Reshaping a nanobody against a DUF2383 domain protein

The starting design was a nanobody of 125 residues, modelled with its CDR2 and CDR3 loops against a mostly helical face of a DUF2383 domain-containing protein from Flavobacteriaceae. Every structure and binding effect you will meet here was computed, and none was measured.

The target sequence: MIHTDETTKETVSTLEGLISILEDGKLGYTNAAEHVENPAIKADFLEYARERALFIVEIQDEINKLGKSTDTSGGGPLGALHRTWIDIKSSFTGGDTEAIINACITGEEAAIEKYKMALEKNELELNQIAVVSKHLNSIENTLAKIKAKKLS

The starting nanobody: QVQLQESGGGLVQAGGSLRLSCAASGRTDSLIVMGWFRQAPGKEREFVAAIPWIVDSTKYVDSVKGRFTISRDNSKNTVYLEMNSLKPEDTAVYYCGATSVGFWGSKVEDLFPYWGQGTQVTVSS

Folding the sequences together gives this model.
Amino acid sequence: MIHTDETTKETVSTLEGLISILEDGKLGYTNAAEHVENPAIKADFLEYARERALFIVEIQDEINKLGKSTDTSGGGPLGALHRTWIDIKSSFTGGDTEAIINACITGEEAAIEKYKMALEKNELELNQIAVVSKHLNSIENTLAKIKAKKLS
Amino acid sequence: QVQLQESGGGLVQAGGSLRLSCAASGRTDSLIVMGWFRQAPGKEREFVAAIPWIVDSTKYVDSVKGRFTISRDNSKNTVYLEMNSLKPEDTAVYYCGATSVGFWGSKVEDLFPYWGQGTQVTVSS
């Protein structure tokens, strides 16, 4: 496939948006783990944070492949101003496990939406489609596990 | 382990249509992306179309856009390729491929660890 400079910039922007939501999720799970007392839930949240860190690396690798195919000087990117997980920290101060779980559910639902939008834009090449789809499957599974904690 | 079985190939005249099917069995709960590839005699296998398992977004090689449609039926663990306006250059063995949750790779052939045995499509003029 022949990539234009405009198409590559759109793809990189989309992938950077996924990194932003993944960074929010990594921080969110790290903070959630600090505030829950149940050791099994704490271990799960730390595992989910580590998984988000891995996902970030995988997206960065895809961006690097695209960056090597362009000679554009980057502008000064401004980080995302709105954060899907931004309200989670305020929920953690009370140590309320149910509030923490609900915040994680909200954050994961936003991440899933962002991932689905990325796939639906039809800007991604096959390699990126595979990586992004793998992440989406894992995040959906994590959401199901978190919802199950709420019901137990 | 995922097993893939293609069907629906055959001989068709230029301008005609065919519908290929690929049924998945085994650990189908691990499926992430399914796709179609083709290999003409003396050529390397090339990508044709792909569809993620949980969204309806599709990707096509430019030479088939507007003529081929990939779709899926999750209840049957099956992906389809509807091929219209067929040309002699579409003649090839068509392979179904699948990616699963354990996947990690940097090349296209490494992206799809599971393959069917192929089905022949022949388009005569």

Numbering runs sequentially along each chain, with no antibody scheme. In CDR1, the binder's Ile32 rested on the target's Ser133, Lys134 and Asn137. In CDR2, Ile54 and Val55 covered the target's Leu136, Lys116 and Leu119, while Lys59 formed a salt bridge with Glu125. The framework's Phe47 and CDR3's Phe112 shared the target's Leu126. Each round changed the binder and was compared with the baseline, the best design up to then.

Round one changed Ser57 to Arg, Trp104 to Tyr and Ser106 to Glu. This variant was predicted to engage the target less strongly than the baseline did. Ser57 had hydrogen-bonded to the backbone of the target's Leu119, and Trp104 had leaned on its Glu58. The variant had no reliable pose, so what replaced those contacts is unknown.

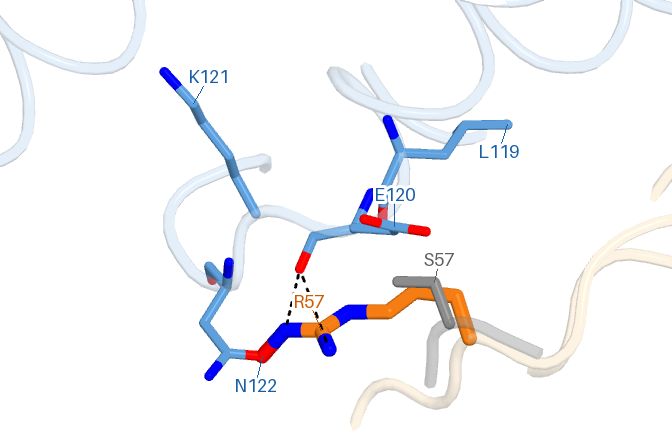
Ser57 to Arg near the target's Leu119, Glu120 and Asn122, with the old side chain gray, the new one orange and target residues blue. Here and below, any dashes link polar atoms that lie close in one sampled model; the text goes by what most predictions agree on, which may be fewer bonds.

Round two took Ile54 to Pro, Val101 to Met and Phe112 to Tyr. After these changes, the modelled binder held on far more loosely, and could not be placed with confidence. Ile54 and Phe112 had each covered a target leucine. Proline may have distorted CDR2, but the three changes cannot be separated.

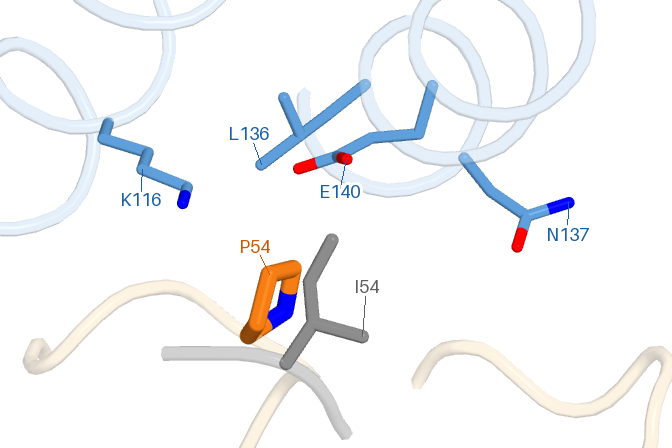
Ile54 to Pro, laid onto the earlier pose, near the target's Leu136, Asn137 and Glu140.

Round three tried Trp53 to Leu, Asp56 to Gly and Lys107 to Thr. Basically, this pushed predicted binding sharply downward and left the pose uncertain. None of the original residues had steadily touched the target, so contacts don't explain it. Perhaps glycine made the loop too flexible.

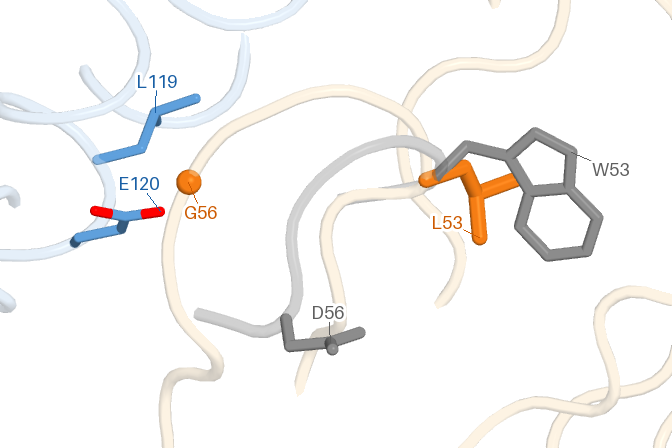
Asp56 to Gly and Trp53 to Leu, laid onto the earlier pose, near the target's Leu119 and Glu120.

Round four changed Ile32 to Val and Phe103 to Ile. The variant was predicted to engage about as strongly as the baseline, which stayed. The shorter valine kept the target's Ser133 and Asn137 but missed Lys134, and position 103 lost its backbone hydrogen bond to that lysine. Apparently those contacts were dispensable here.

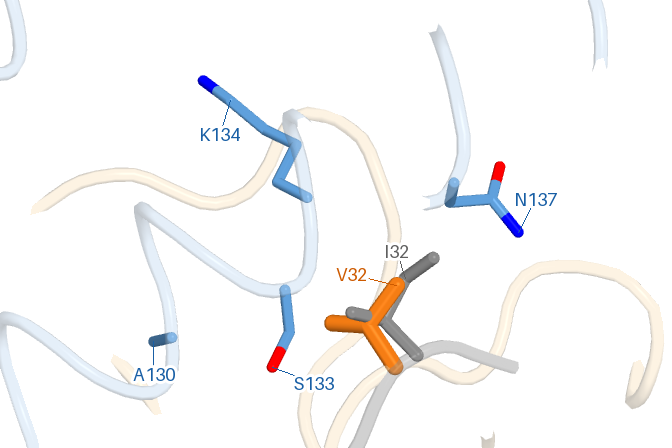
Ile32 to Val beside the target's Ser133, Lys134 and Asn137.

Round five took Thr99 to Ile, and the computed grip stayed about as tight. Threonine had made no steady contact, and isoleucine only grazed the target's Ala130, while the binder's Ile54 picked up Asn137. The change was not kept.

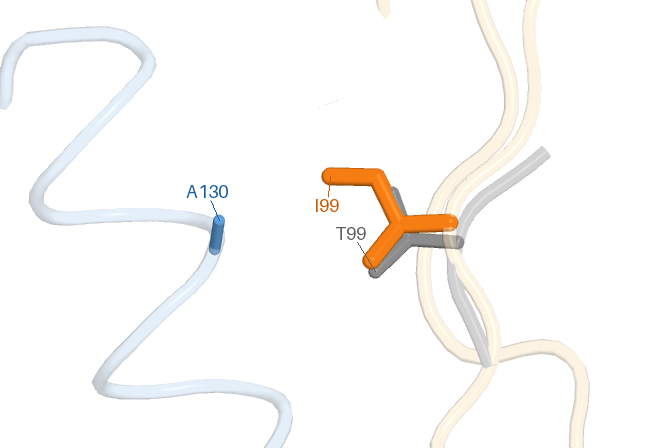
Thr99 to Ile beside the target's Ala130.

Round six paired Ile54 to Gln with Ser57 to Val, which pushed predicted binding upward. Position 54 traded packing on the target's Leu136 for contact with Asn137 and a hydrogen bond to Glu140, polar partners that suit an amide. Position 57 gave up its hydrogen bond and lay against the target's Leu119 and Glu120. Either could have helped, and both entered the new baseline.

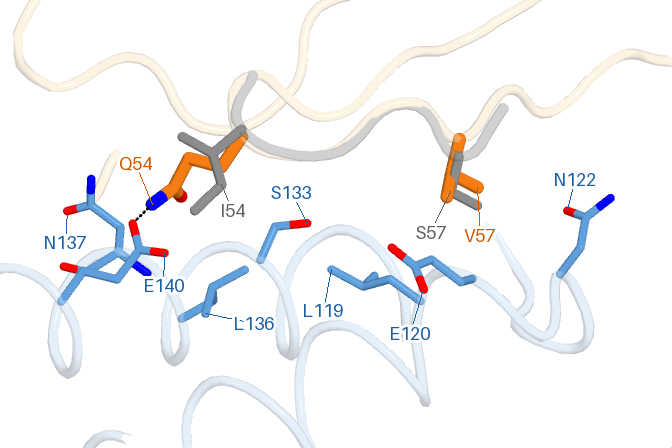
Ile54 to Gln and Ser57 to Val among the target's Leu119, Glu120, Asn137 and Glu140.

Round seven changed Pro52 to Ile. This variant was predicted to engage far less strongly than the baseline. Proline had only brushed the target's Ile129 and Ser133, whereas isoleucine settled on Leu119 and Ile129, a sensible hydrophobic match. But the binder's Ile32 lost Lys134 and Asn137, and its Gln54 lost Asn137 too. The local gain seems to have unseated other parts of this interface.

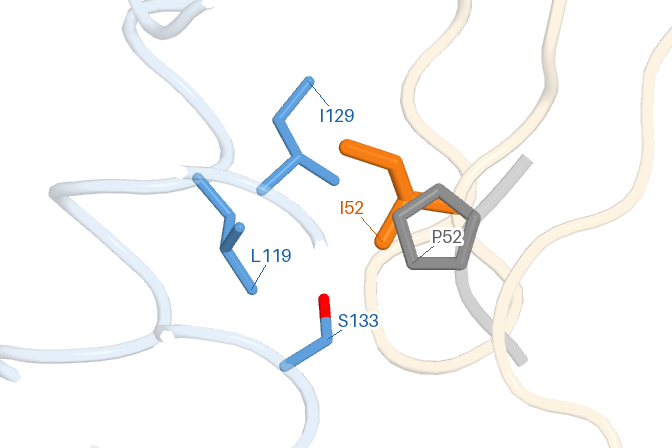
Pro52 to Ile beside the target's Leu119, Ile129 and Ser133.

Round eight tried Pro52 to Gln, after which the modelled binder held on more loosely. Glutamine also reached the target's Leu119 and Ile129, and hydrogen-bonded to Ser133. Yet the binder's Gln54 again lost Asn137, and Val57 lost Glu120. Two different replacements suggest that this version of CDR2 relied on proline's shape.

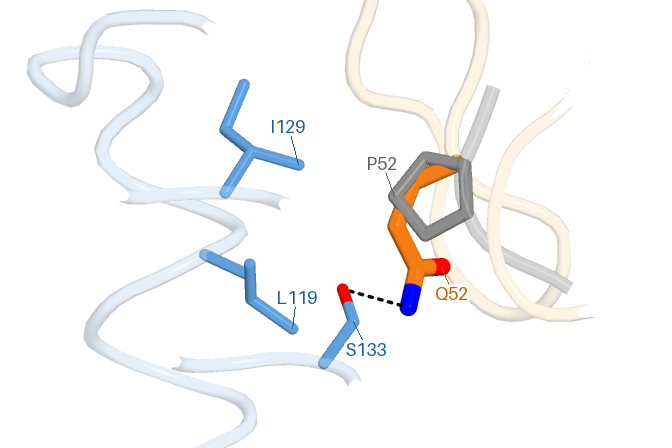
Pro52 to Gln beside the target's Leu119, Ile129 and Ser133.

Round nine combined Ala50 to Leu with Gly105 to Ser, and predicted binding went down. Where alanine had skimmed the target's Leu126, leucine pressed on Leu126 and Ile129, but the binder's Phe112 lost Leu126, possibly crowded out. Ser105 also lacked glycine's faint contact with the target's Lys65.

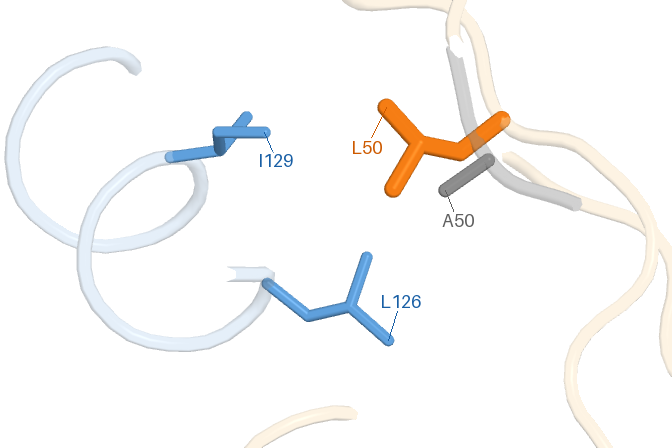
Ala50 to Leu beside the target's Leu126 and Ile129.

Round ten changed Val108 to Leu and Phe112 to Leu. The variant was predicted to engage less strongly. Position 108 went from grazing the target's Leu126 to packing on it, while position 112 did the reverse. Leucine may have been a poor substitute for a broad aromatic ring, though it was not tested alone.

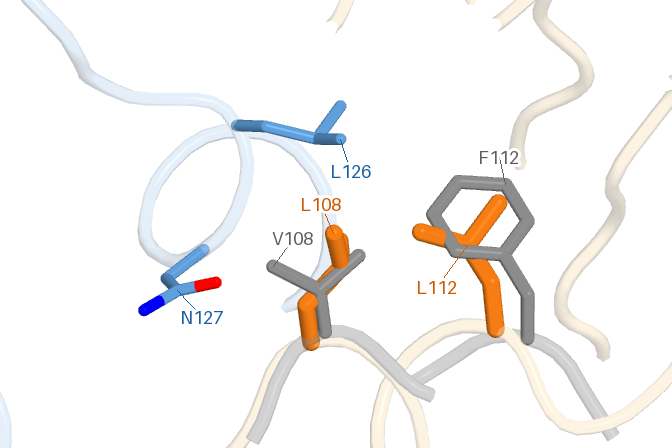
Val108 to Leu and Phe112 to Leu around the target's Leu126 and Asn127.

Round eleven took Val55 to Thr, Val57 to Pro, Val101 to Gly and Phe112 to His. The computed hold became far looser, with no dependable pose. The old side chains had covered the target's Lys116, Leu119, Glu120 and Leu126. Losing hydrophobic surface while altering two loop backbones plausibly asked too much.

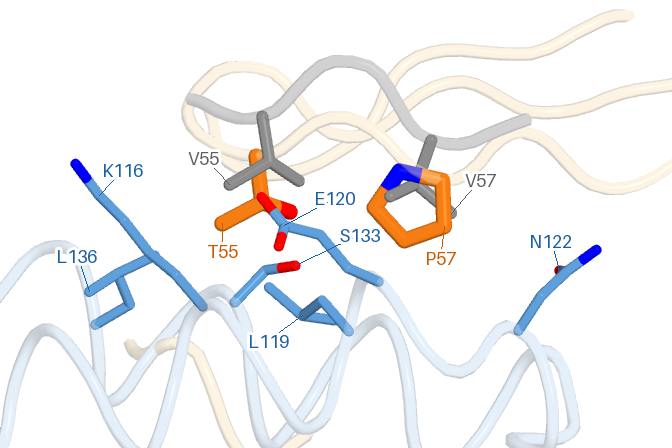
Val57 to Pro and Val55 to Thr, laid onto the earlier pose, near the target's Lys116, Leu119 and Glu120.

Round twelve changed only Ile32 to Ser, pushing predicted binding downward. Isoleucine had spanned the target's Ser133, Lys134 and Asn137, and serine reached just Ser133. A new backbone hydrogen bond from the binder's Leu31 to Asn137 did not compensate. Since valine had been tolerated, this position appears to need some nonpolar bulk.

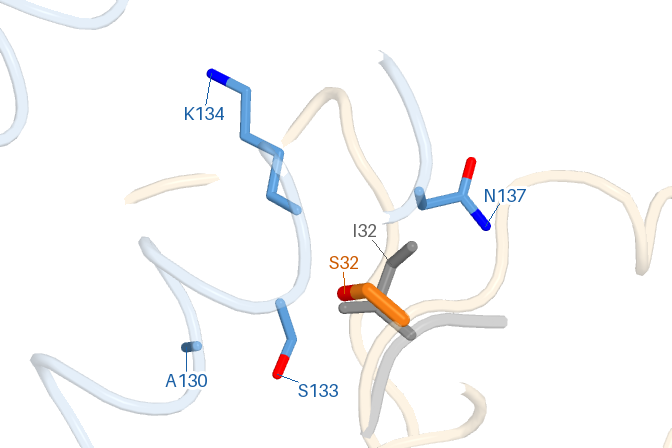
Ile32 to Ser beside the target's Ser133, Lys134 and Asn137.

Round thirteen tried Ile32 to Leu, Val57 to Ala, Gly102 to Arg and Ser106 to Asp. This variant was predicted to engage more strongly, and became the baseline. Leu32 kept isoleucine's partners, Ala57 eased away from the target's Leu119 and Glu120, and Arg102 touched nothing steadily. Asp106 turned serine's glancing contact with the target's Lys65 into a salt bridge, and the binder's Thr58 gained a backbone hydrogen bond to Asn122. The charge pairing is an attractive explanation, but it was not isolated, and glutamate at 106 had been in round one's unsuccessful set.

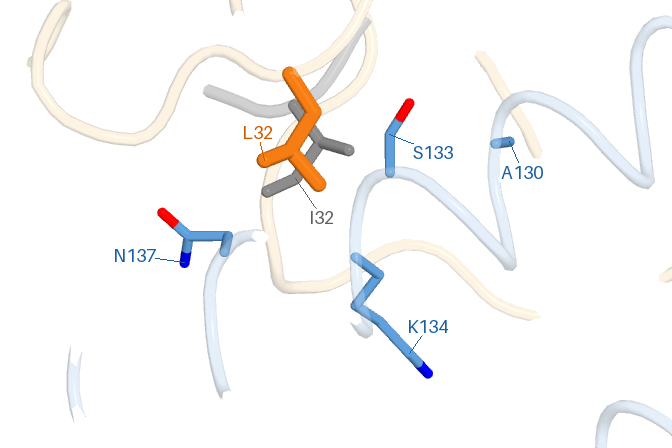
Ile32 to Leu beside the target's Ser133, Lys134 and Asn137.

Round fourteen changed Trp53 to Leu, Thr99 to Ile and Asp110 to Glu. Afterward the modelled binder held on more tightly, so all three were kept. Ile99 now sat properly on the target's Ala130, and the binder's Leu111 gained Leu126. Positions 53 and 110 stayed out of steady contact. Because Ile99 alone had been neutral earlier, any benefit from it probably depended on the surrounding changes.

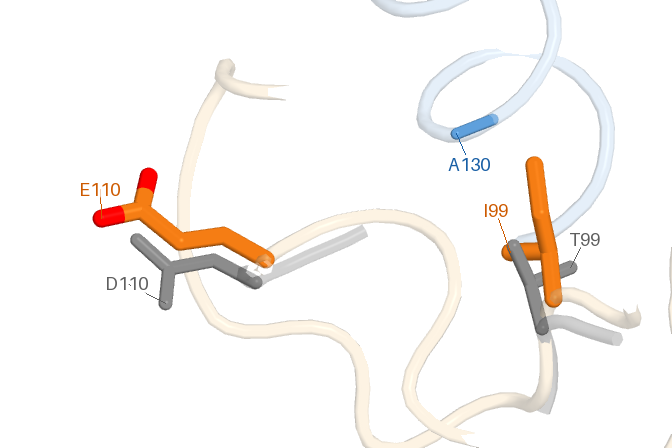
Thr99 to Ile and Asp110 to Glu, shown with the target's Ala130.

Round fifteen took Val55, Ala57 and Phe103 each to Tyr. Basically, predicted binding fell steeply, and no trustworthy pose emerged. Val55 had fitted against the target's Lys116 and Leu119, with Ala57 lightly alongside, and Phe103 had by now come to cover Ala130, Val131 and Lys134. Two large rings may have overfilled the CDR2 side.

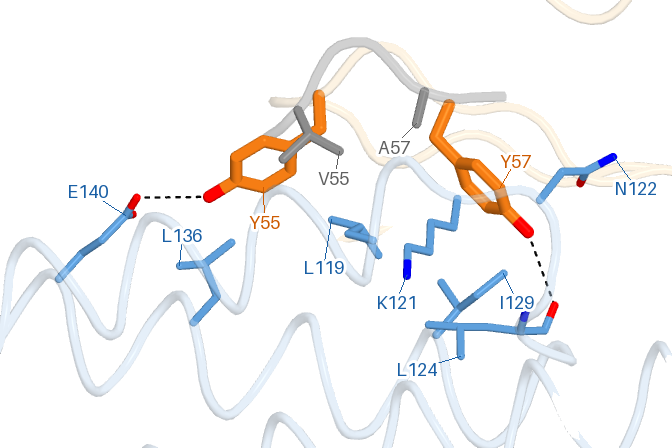
Val55 to Tyr and Ala57 to Tyr, laid onto the earlier pose, near the target's Leu119, Asn122 and Leu136.

Round sixteen changed Lys107 to Thr, Glu109 to Leu, Phe112 to Tyr and Pro113 to Thr. The variant was predicted to engage about as strongly, and the baseline stood. Only position 112 had been in steady contact, and tyrosine met the target's Leu126 more lightly than phenylalanine had. The binder's Val108 moved onto that leucine, perhaps making up the difference.

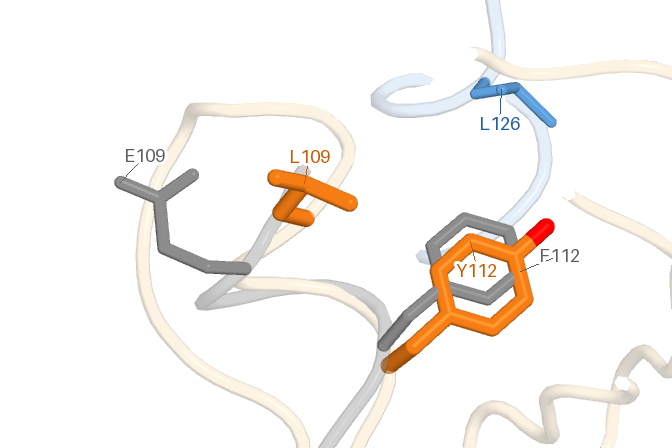
Phe112 to Tyr and Glu109 to Leu, shown with the target's Leu126.

Round seventeen returned to Pro52 to Ile. After this change the modelled binder held on more tightly, and it was kept. Isoleucine again replaced proline's light touch with packing on the target's Leu119 and Ile129, but this time position 32 kept its contacts. The binder's Gln54 swapped its bond to Glu140 for one to the backbone of Ser133. So the change that had hurt badly in round seven now helped. The neighboring Leu53 and Ala57 may have made room, although other positions had changed too.

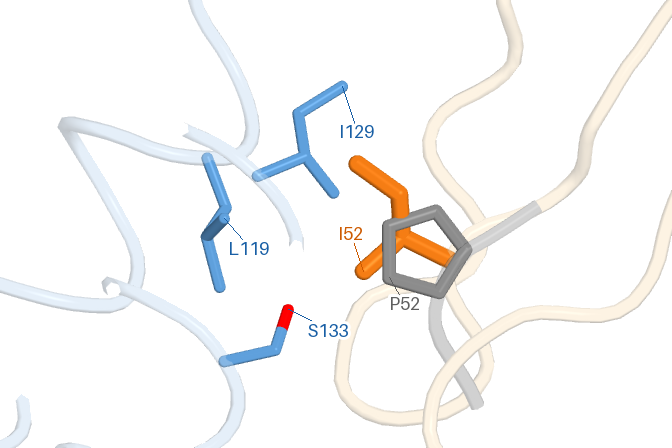
Pro52 to Ile beside the target's Leu119, Ile129 and Ser133.

That was the best design overall, with a confidently modelled interface and predicted binding far better than the start's. It carried Leu32, Ile52, Leu53, Gln54, Ala57, Ile99, Arg102, Asp106 and Glu110.

The final sequence: QVQLQESGGGLVQAGGSLRLSCAASGRTDSLLVMGWFRQAPGKEREFVAAIILQVDATKYVDSVKGRFTISRDNSKNTVYLEMNSLKPEDTAVYYCGAISVRFWGDKVEELFPYWGQGTQVTVSS

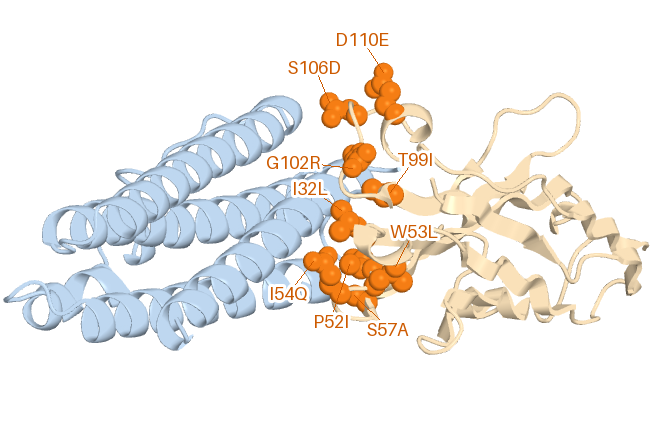
The final complex, with the target pale blue, the binder pale orange and side chains differing from the start as orange spheres.

So what does this target want? The predictions favor a hydrophobic center, with the binder's Phe47, Leu111 and Phe112 around the target's Leu126, Ile99 and Phe103 over Ala130, and a leucine-sized residue at 32 across Ser133, Lys134 and Asn137. Isoleucine at 52 suited the target's Leu119 and Ile129, but only in the remodelled binder. At the edges, the favored design offered Gln54 to the target's Ser133, Val55 to Lys116, Lys59 to Glu125 and Asp106 to Lys65, though that aspartate also lay near the like-charged Glu62.

The predictions argue against serine at 32 and against added packing that displaces existing contacts. More tentatively, since these changes came in groups, they discourage large side chains at 55 and 57, new prolines or glycines in CDR2, and leucine or histidine at 112.